# Nanobody interface with an archaeal H protein

## The target surface

The surface covered by this nanobody is a patchwork of helix, strand and loop, with hydrophobic side chains lying among charged ones. It belongs to a probable glycine cleavage system H protein from Candidatus Bathyarchaeota archaeon. Every structure and every effect on binding described here comes from computation, and none is measured.

Target sequence: MSEKYILREGFYYIPDHTWVEVLPDGTVRVGITDYAQKMLKTVRRVRLENVGTEVSQYEPFGVIESTKATSDLIAPVSGIIKQVNERVLKQPSLVNVDPYGAGWLVIIQPTKWDEEKDELLTAEEYSQYQQ

Starting nanobody (VHH, 124 residues): DVQLVESGGGLVQPGGSLRLSCAYSGSTSGVTIVDWYRQAPGKERELVAGITFPRYTGADSTNYADSVKGRFTISRDSAKNTVYLQMNSLKPEDTAVYYCNADYLGGGRYETYWGQGTQVTVSS

Numbering runs sequentially along each chain and follows no antibody scheme. At the start, the binder's CDR1 lies against target Arg87, Leu94 and Ala102. CDR2 follows the target from Leu94 to Tyr100 and reaches Arg8, while CDR3 meets target Arg29, Gly101 and Trp104.

Mutations are always in the binder. Each candidate is made from, and compared with, the parent sequence, meaning the best design up to that point.

## CDR1 and CDR2 along the target's Arg87 to Ala102 stretch

The first candidate, T57F, is predicted to bind worse than the starting sequence. Binder Thr57 makes a hydrogen bond to the backbone of target Val97 and rests against Pro99. Phenylalanine has no hydroxyl for that bond and needs much more room. Either could matter, but the model cannot place this candidate reliably, so its contacts are unknown. Thr57 stays.

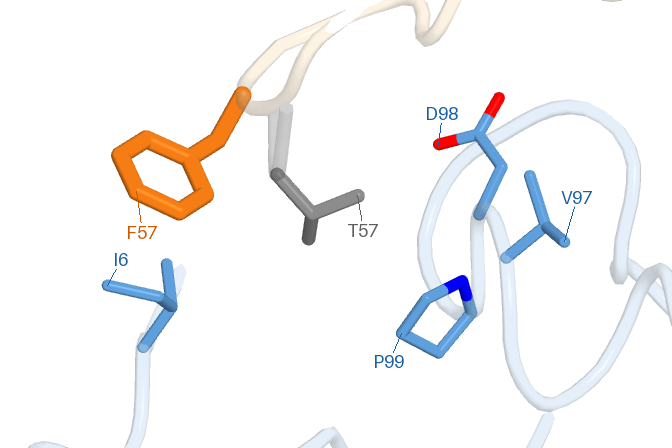
T57F near target Val97, Asp98 and Pro99, with the old side chain in gray, the new one in orange and target residues in blue. Only one of the repeated predictions is pictured each time, with dashes for its possible hydrogen bonds; some don't hold up in repeat predictions, and the text doesn't count them.

With I33Y, predicted affinity is lower. Binder Ile33 fits against target Leu94, Ala102 and the side chain of Arg87, a setting suited to a compact hydrophobic residue. The tyrosine version yields no dependable structure of the complex. A long, rigid ring with a polar tip may be too much for this space, and the parent sequence keeps isoleucine.

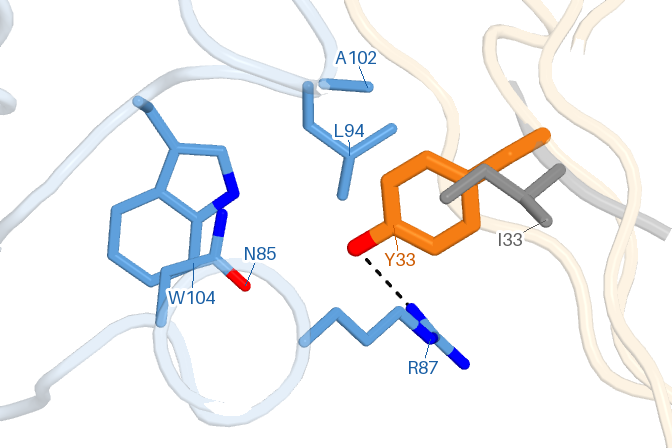
I33Y with target Arg87, Leu94, Ala102 and Trp104.

G50W/T52V is predicted to bind far better. Binder Gly50 has no consistent contact with the target, whereas Trp50 lays its broad ring system against target Gln91. Thr52 touches target Leu94 and Val97, and Val52 keeps the Val97 contact with a methyl group in place of the hydroxyl. Both mutations plausibly bury more nonpolar surface, though their shares of the gain cannot be separated. This candidate becomes the parent sequence.

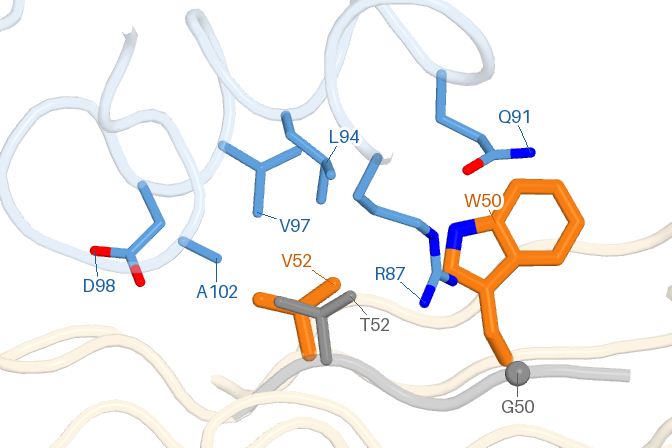
G50W/T52V with target Gln91, Leu94 and Val97.

R55Y/Y56F reduces predicted binding. Binder Arg55 sits near another positive charge, target Arg29, and its backbone forms a hydrogen bond to target Asp98. Tyr55 keeps that bond, removes the apparent repulsion, contacts target Gly101, and both touches and hydrogen-bonds to target Arg8. Next door, Tyr56 lies against target Ile6 and Tyr100, while Phe56 lies against Ile6 and Arg8. The new contacts look reasonable and do not readily explain the decline. The pair is dropped.

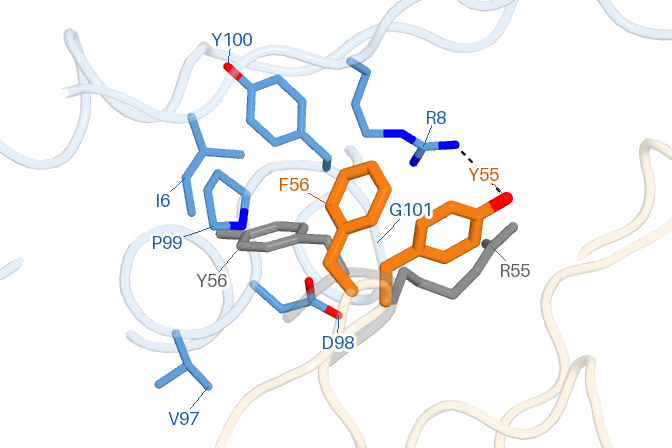
R55Y/Y56F with target Ile6, Arg8, Asp98, Tyr100 and Gly101.

For V52A/P54D, predicted affinity is much lower. In the parent sequence, Val52 rests on target Val97 and Pro54 on target Asp98. Alanine offers less hydrophobic surface, and aspartate would bring a negative charge up to an acidic target residue. These explanations remain inferences, because the model settles on no convincing arrangement for the candidate. Neither mutation is kept.

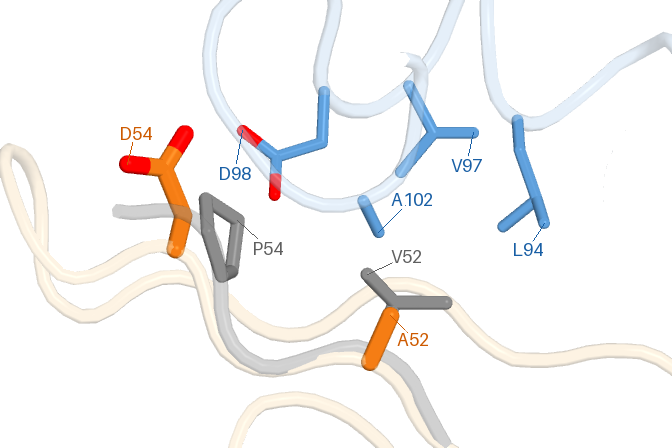
V52A/P54D laid onto the parent's pose, near target Leu94, Val97 and Asp98.

## CDR3 and its neighbouring loops

Y56W/G107F is less likely to bind, by the model. Binder Trp56 meets the same target residues as Tyr56, namely Ile6 and Tyr100. In CDR3, Phe107 only grazes target Pro24, as Gly107 does. The larger rings thus find no new partners, and losing glycine may restrict the loop, but the contacts show no clear cause. The parent sequence is unchanged.

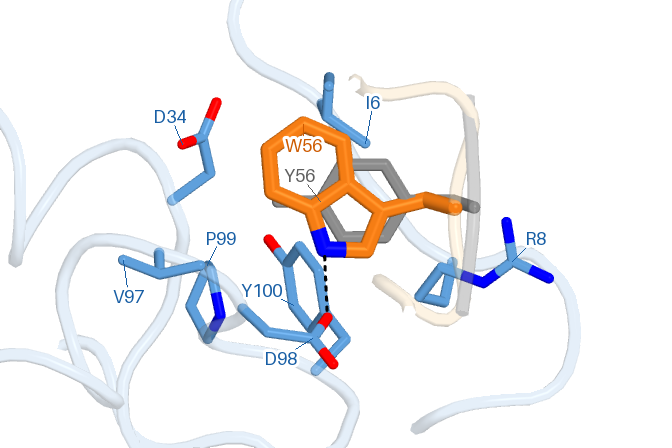
Y56W with target Ile6, Arg8 and Tyr100.

Predicted binding is sharply reduced by D35I/G108L. Binder Asp35 forms a salt bridge with target Arg87, and Ile35 can touch that arginine but cannot balance its charge. Gly108 brushes target Leu23, Pro24 and Arg29, whereas Leu108 sits firmly against Pro24.

Other contacts shift too. Binder Tyr37 gains a hydrogen bond to target Arg87, Trp50 moves from target Gln91 to Leu94, Val52 picks up target Asp98, and Ile33 loses target Ala102. The missing salt bridge is a plausible cause, although the leucine may also disturb the fit. Both mutations are discarded.

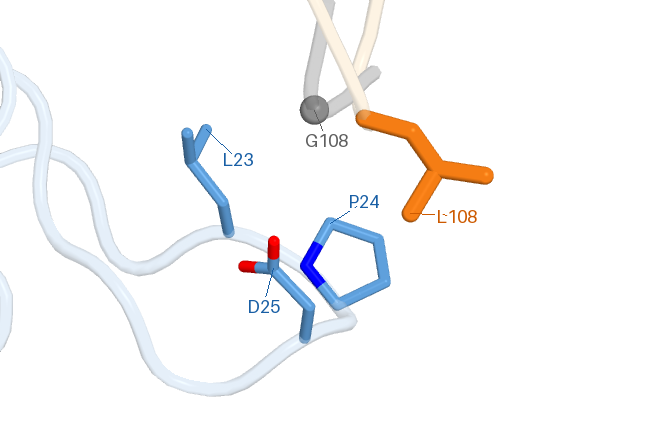
G108L beside target Leu23, Pro24 and Asp25.

Predicted affinity is higher for P54I/R109G. Binder Pro54 contacts only target Asp98, while Ile54 also reaches the hydrophobic Val97. Arg109 lies in marginal contact with target Arg29, and Gly109 skims Arg29, Gln83 and Ile107. Removing a positive side chain near an arginine may ease repulsion and let CDR3 settle closer. The gain could come from either position or both, and the two mutations enter the parent sequence together.

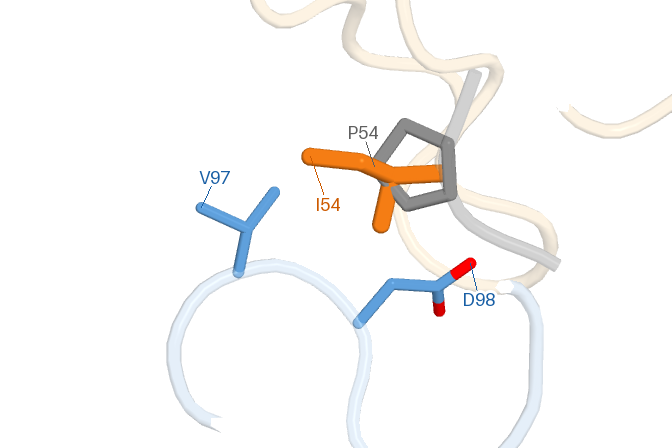
P54I with target Val97 and Asp98.

D35Y/G109A is predicted to bind far worse. Tyrosine replaces the binder carboxylate that pairs with target Arg87, and alanine adds a methyl group where Gly109 passes target Arg29, Gln83 and Ile107. No trustworthy complex emerges. The result agrees with a need for an acid at position 35, but crowding at position 109 cannot be excluded. Asp35 and Gly109 remain.

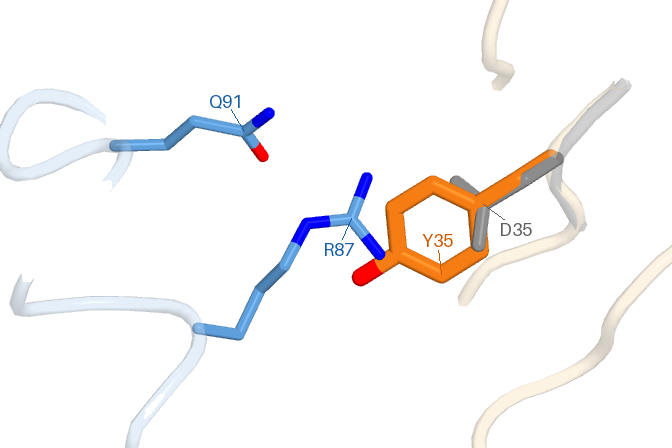
D35Y laid onto the parent's pose, near target Arg87 and Gln91.

I54V/D103E leaves predicted binding essentially unchanged. The shorter Val54 keeps the contact with target Asp98 and gives up Val97. In CDR3, binder Asp103 forms a salt bridge with target Arg87, and Glu103 preserves it while also lying along the arginine side chain. Both mutations conserve the original chemistry, so each may be tolerated, or a small loss may offset a small gain. The parent sequence retains Ile54 and Asp103.

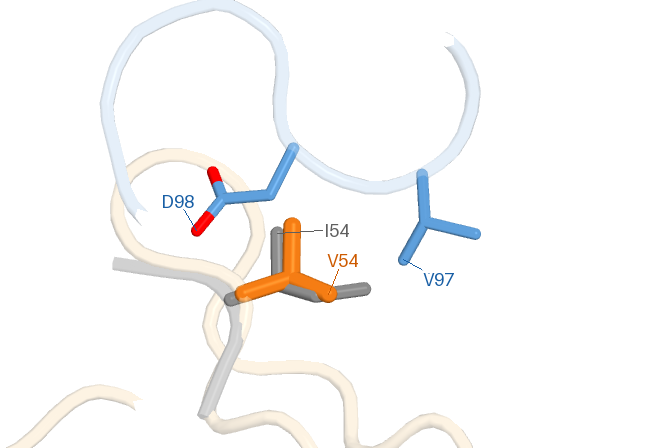
I54V with target Val97 and Asp98.

T32W/G107P is much less likely to bind, by the model. Binder Thr32 sits against target Ala102, while the larger Trp32 contacts Arg29 and Gly101 instead. Gly107 lightly touches target Leu23, Pro24 and Asp25, and Pro107 only Asp25. Binder Leu105 trades target Gly101 for Arg29, and Gly106 loses its backbone hydrogen bond to Arg29. The tryptophan may intrude on space used by CDR3, or the proline may force that loop out of shape. Neither is carried forward.

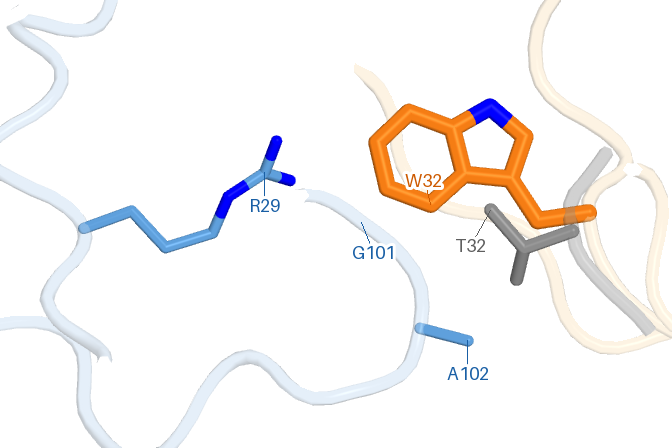
T32W with target Arg29, Gly101 and Ala102.

## Around the target's Arg29, Tyr100 and Gly101

Y56F on its own improves predicted binding. In the current parent sequence, Tyr56 contacts target Arg8, and Phe56 contacts both Arg8 and Tyr100. Its neighbour, binder Arg55, gains a salt bridge with target Glu21 and a hydrogen bond to the backbone of Tyr100. Binder Leu105 also gains contact with target Arg29.

Removing the hydroxyl appears to let the ring and the surrounding loop seat more favorably. Y56F joins the parent sequence. Its earlier appearance in R55Y/Y56F casts suspicion on R55Y, although the two parents also differ at positions 54 and 109.

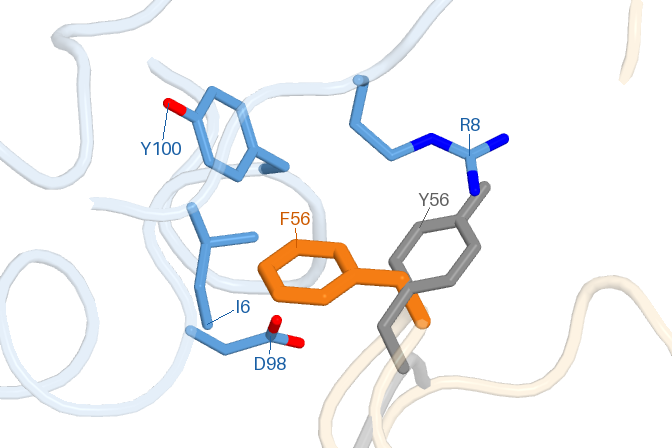
Y56F with target Arg8, Asp98 and Tyr100.

With D35R/L105D, predicted affinity is far lower. Arginine at binder position 35 would face target Arg87 with the same charge, replacing a salt bridge with repulsion. Aspartate at 105 would put a charge where leucine covers target Arg29, Gly101 and Trp104. It might pair with Arg29, but it is a poor partner for the tryptophan ring. The model finds no reliable placement, and the two effects cannot be told apart. The pair is not adopted.

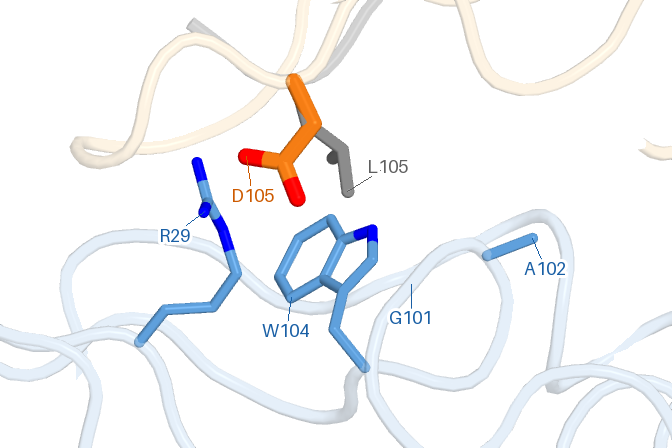
D35R/L105D laid onto the parent's pose, showing L105D near target Arg29, Gly101 and Trp104.

The single mutation R55N is predicted to bind much worse. Binder Arg55 pairs with target Glu21, hydrogen-bonds to the backbone of Tyr100, lies along Tyr100 and Gly101, and bonds through its own backbone to Asp98. The short, neutral Asn55 holds no consistent contact with the target. Binder Phe56 also loses target Tyr100, although Val52 gains target Leu94. The arginine's reach and charge seem to outweigh any repulsion from nearby target Arg29, and Arg55 is retained.

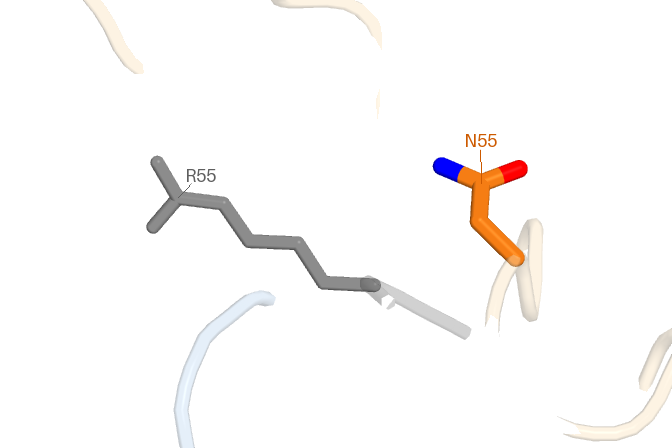
R55N with the parent binder laid onto the new pose, where no target residue is close enough to be drawn.

I54N/R55K greatly reduces predicted binding. Binder Asn54 exchanges the isoleucine's contacts with target Val97 and Asp98 for a hydrogen bond to the Val97 backbone. Lys55 is still positive, yet it keeps none of the arginine's interactions. Phe56 again loses target Tyr100, while binder Val52 and Ser61 gain target Leu94 and Val97, respectively. The resemblance to R55N suggests that the flat guanidinium group, with its several hydrogen-bond donors, matters beyond its charge. I54N may also contribute, and both mutations are left out.

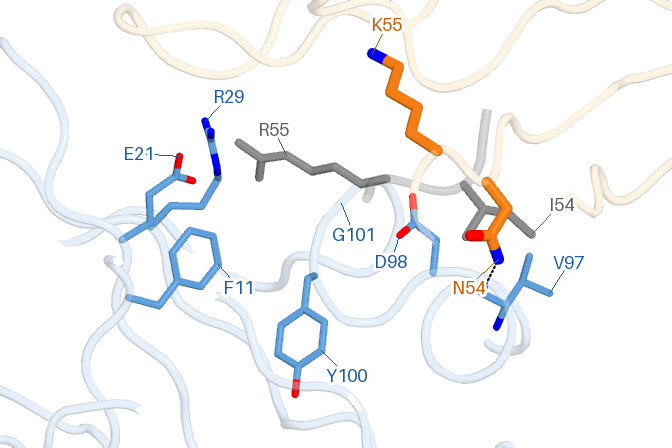
I54N/R55K with target Glu21, Arg29, Val97, Asp98, Tyr100 and Gly101.

## The whole interface

The best design overall carries G50W/T52V/P54I/Y56F/R109G. Its predicted affinity is far higher than that of the starting nanobody, and the model is confident about its interface.

Final sequence: DVQLVESGGGLVQPGGSLRLSCAYSGSTSGVTIVDWYRQAPGKERELVAWIVFIRFTGADSTNYADSVKGRFTISRDSAKNTVYLQMNSLKPEDTAVYYCNADYLGGGGYETYWGQGTQVTVSS

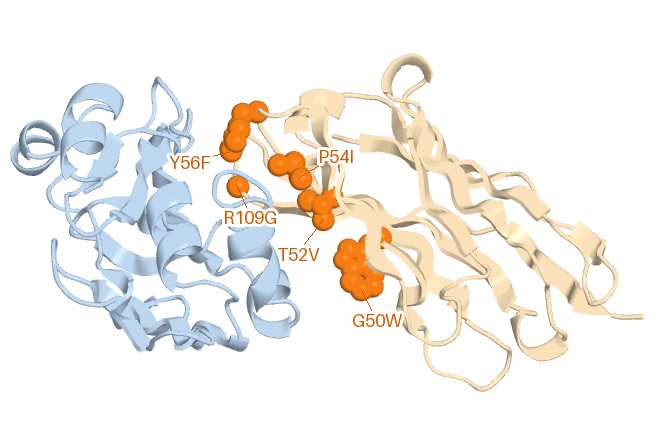
The final complex, with the target in pale blue, the binder in pale orange and side chains that differ from the start as orange spheres.

## What this target wants from a binder

In CDR2, the predictions favor Arg55, reaching target Glu21 and the Tyr100 backbone, beside Phe56 against target Arg8 and Tyr100. Single mutations support both choices. They also favor a hydrophobic face, with Trp50 at target Gln91, Val52 at Val97, and isoleucine or perhaps valine at position 54 beside Asp98. That evidence comes from paired mutations.

Around target Arg87, the predictions favor a compact Ile33 and acids at binder positions 35 and 103, where 103 appears to accept aspartate or glutamate. Every candidate lacking Asp35 has much lower predicted affinity, though each carries a second mutation. In CDR3, the favored arrangement has Leu105 and Tyr110 against target Trp104, backbone hydrogen bonds from Gly106 to target Arg29 and from Tyr110 to target Gln83, and glycines at positions 107 to 109.

The predictions argue against replacing Arg55 or putting aromatic rings at binder positions 33 and 57. Less directly, they disfavor bulk at 32, polar or acidic residues at 54, an acid at 105, and larger or more rigid residues in the CDR3 glycine stretch.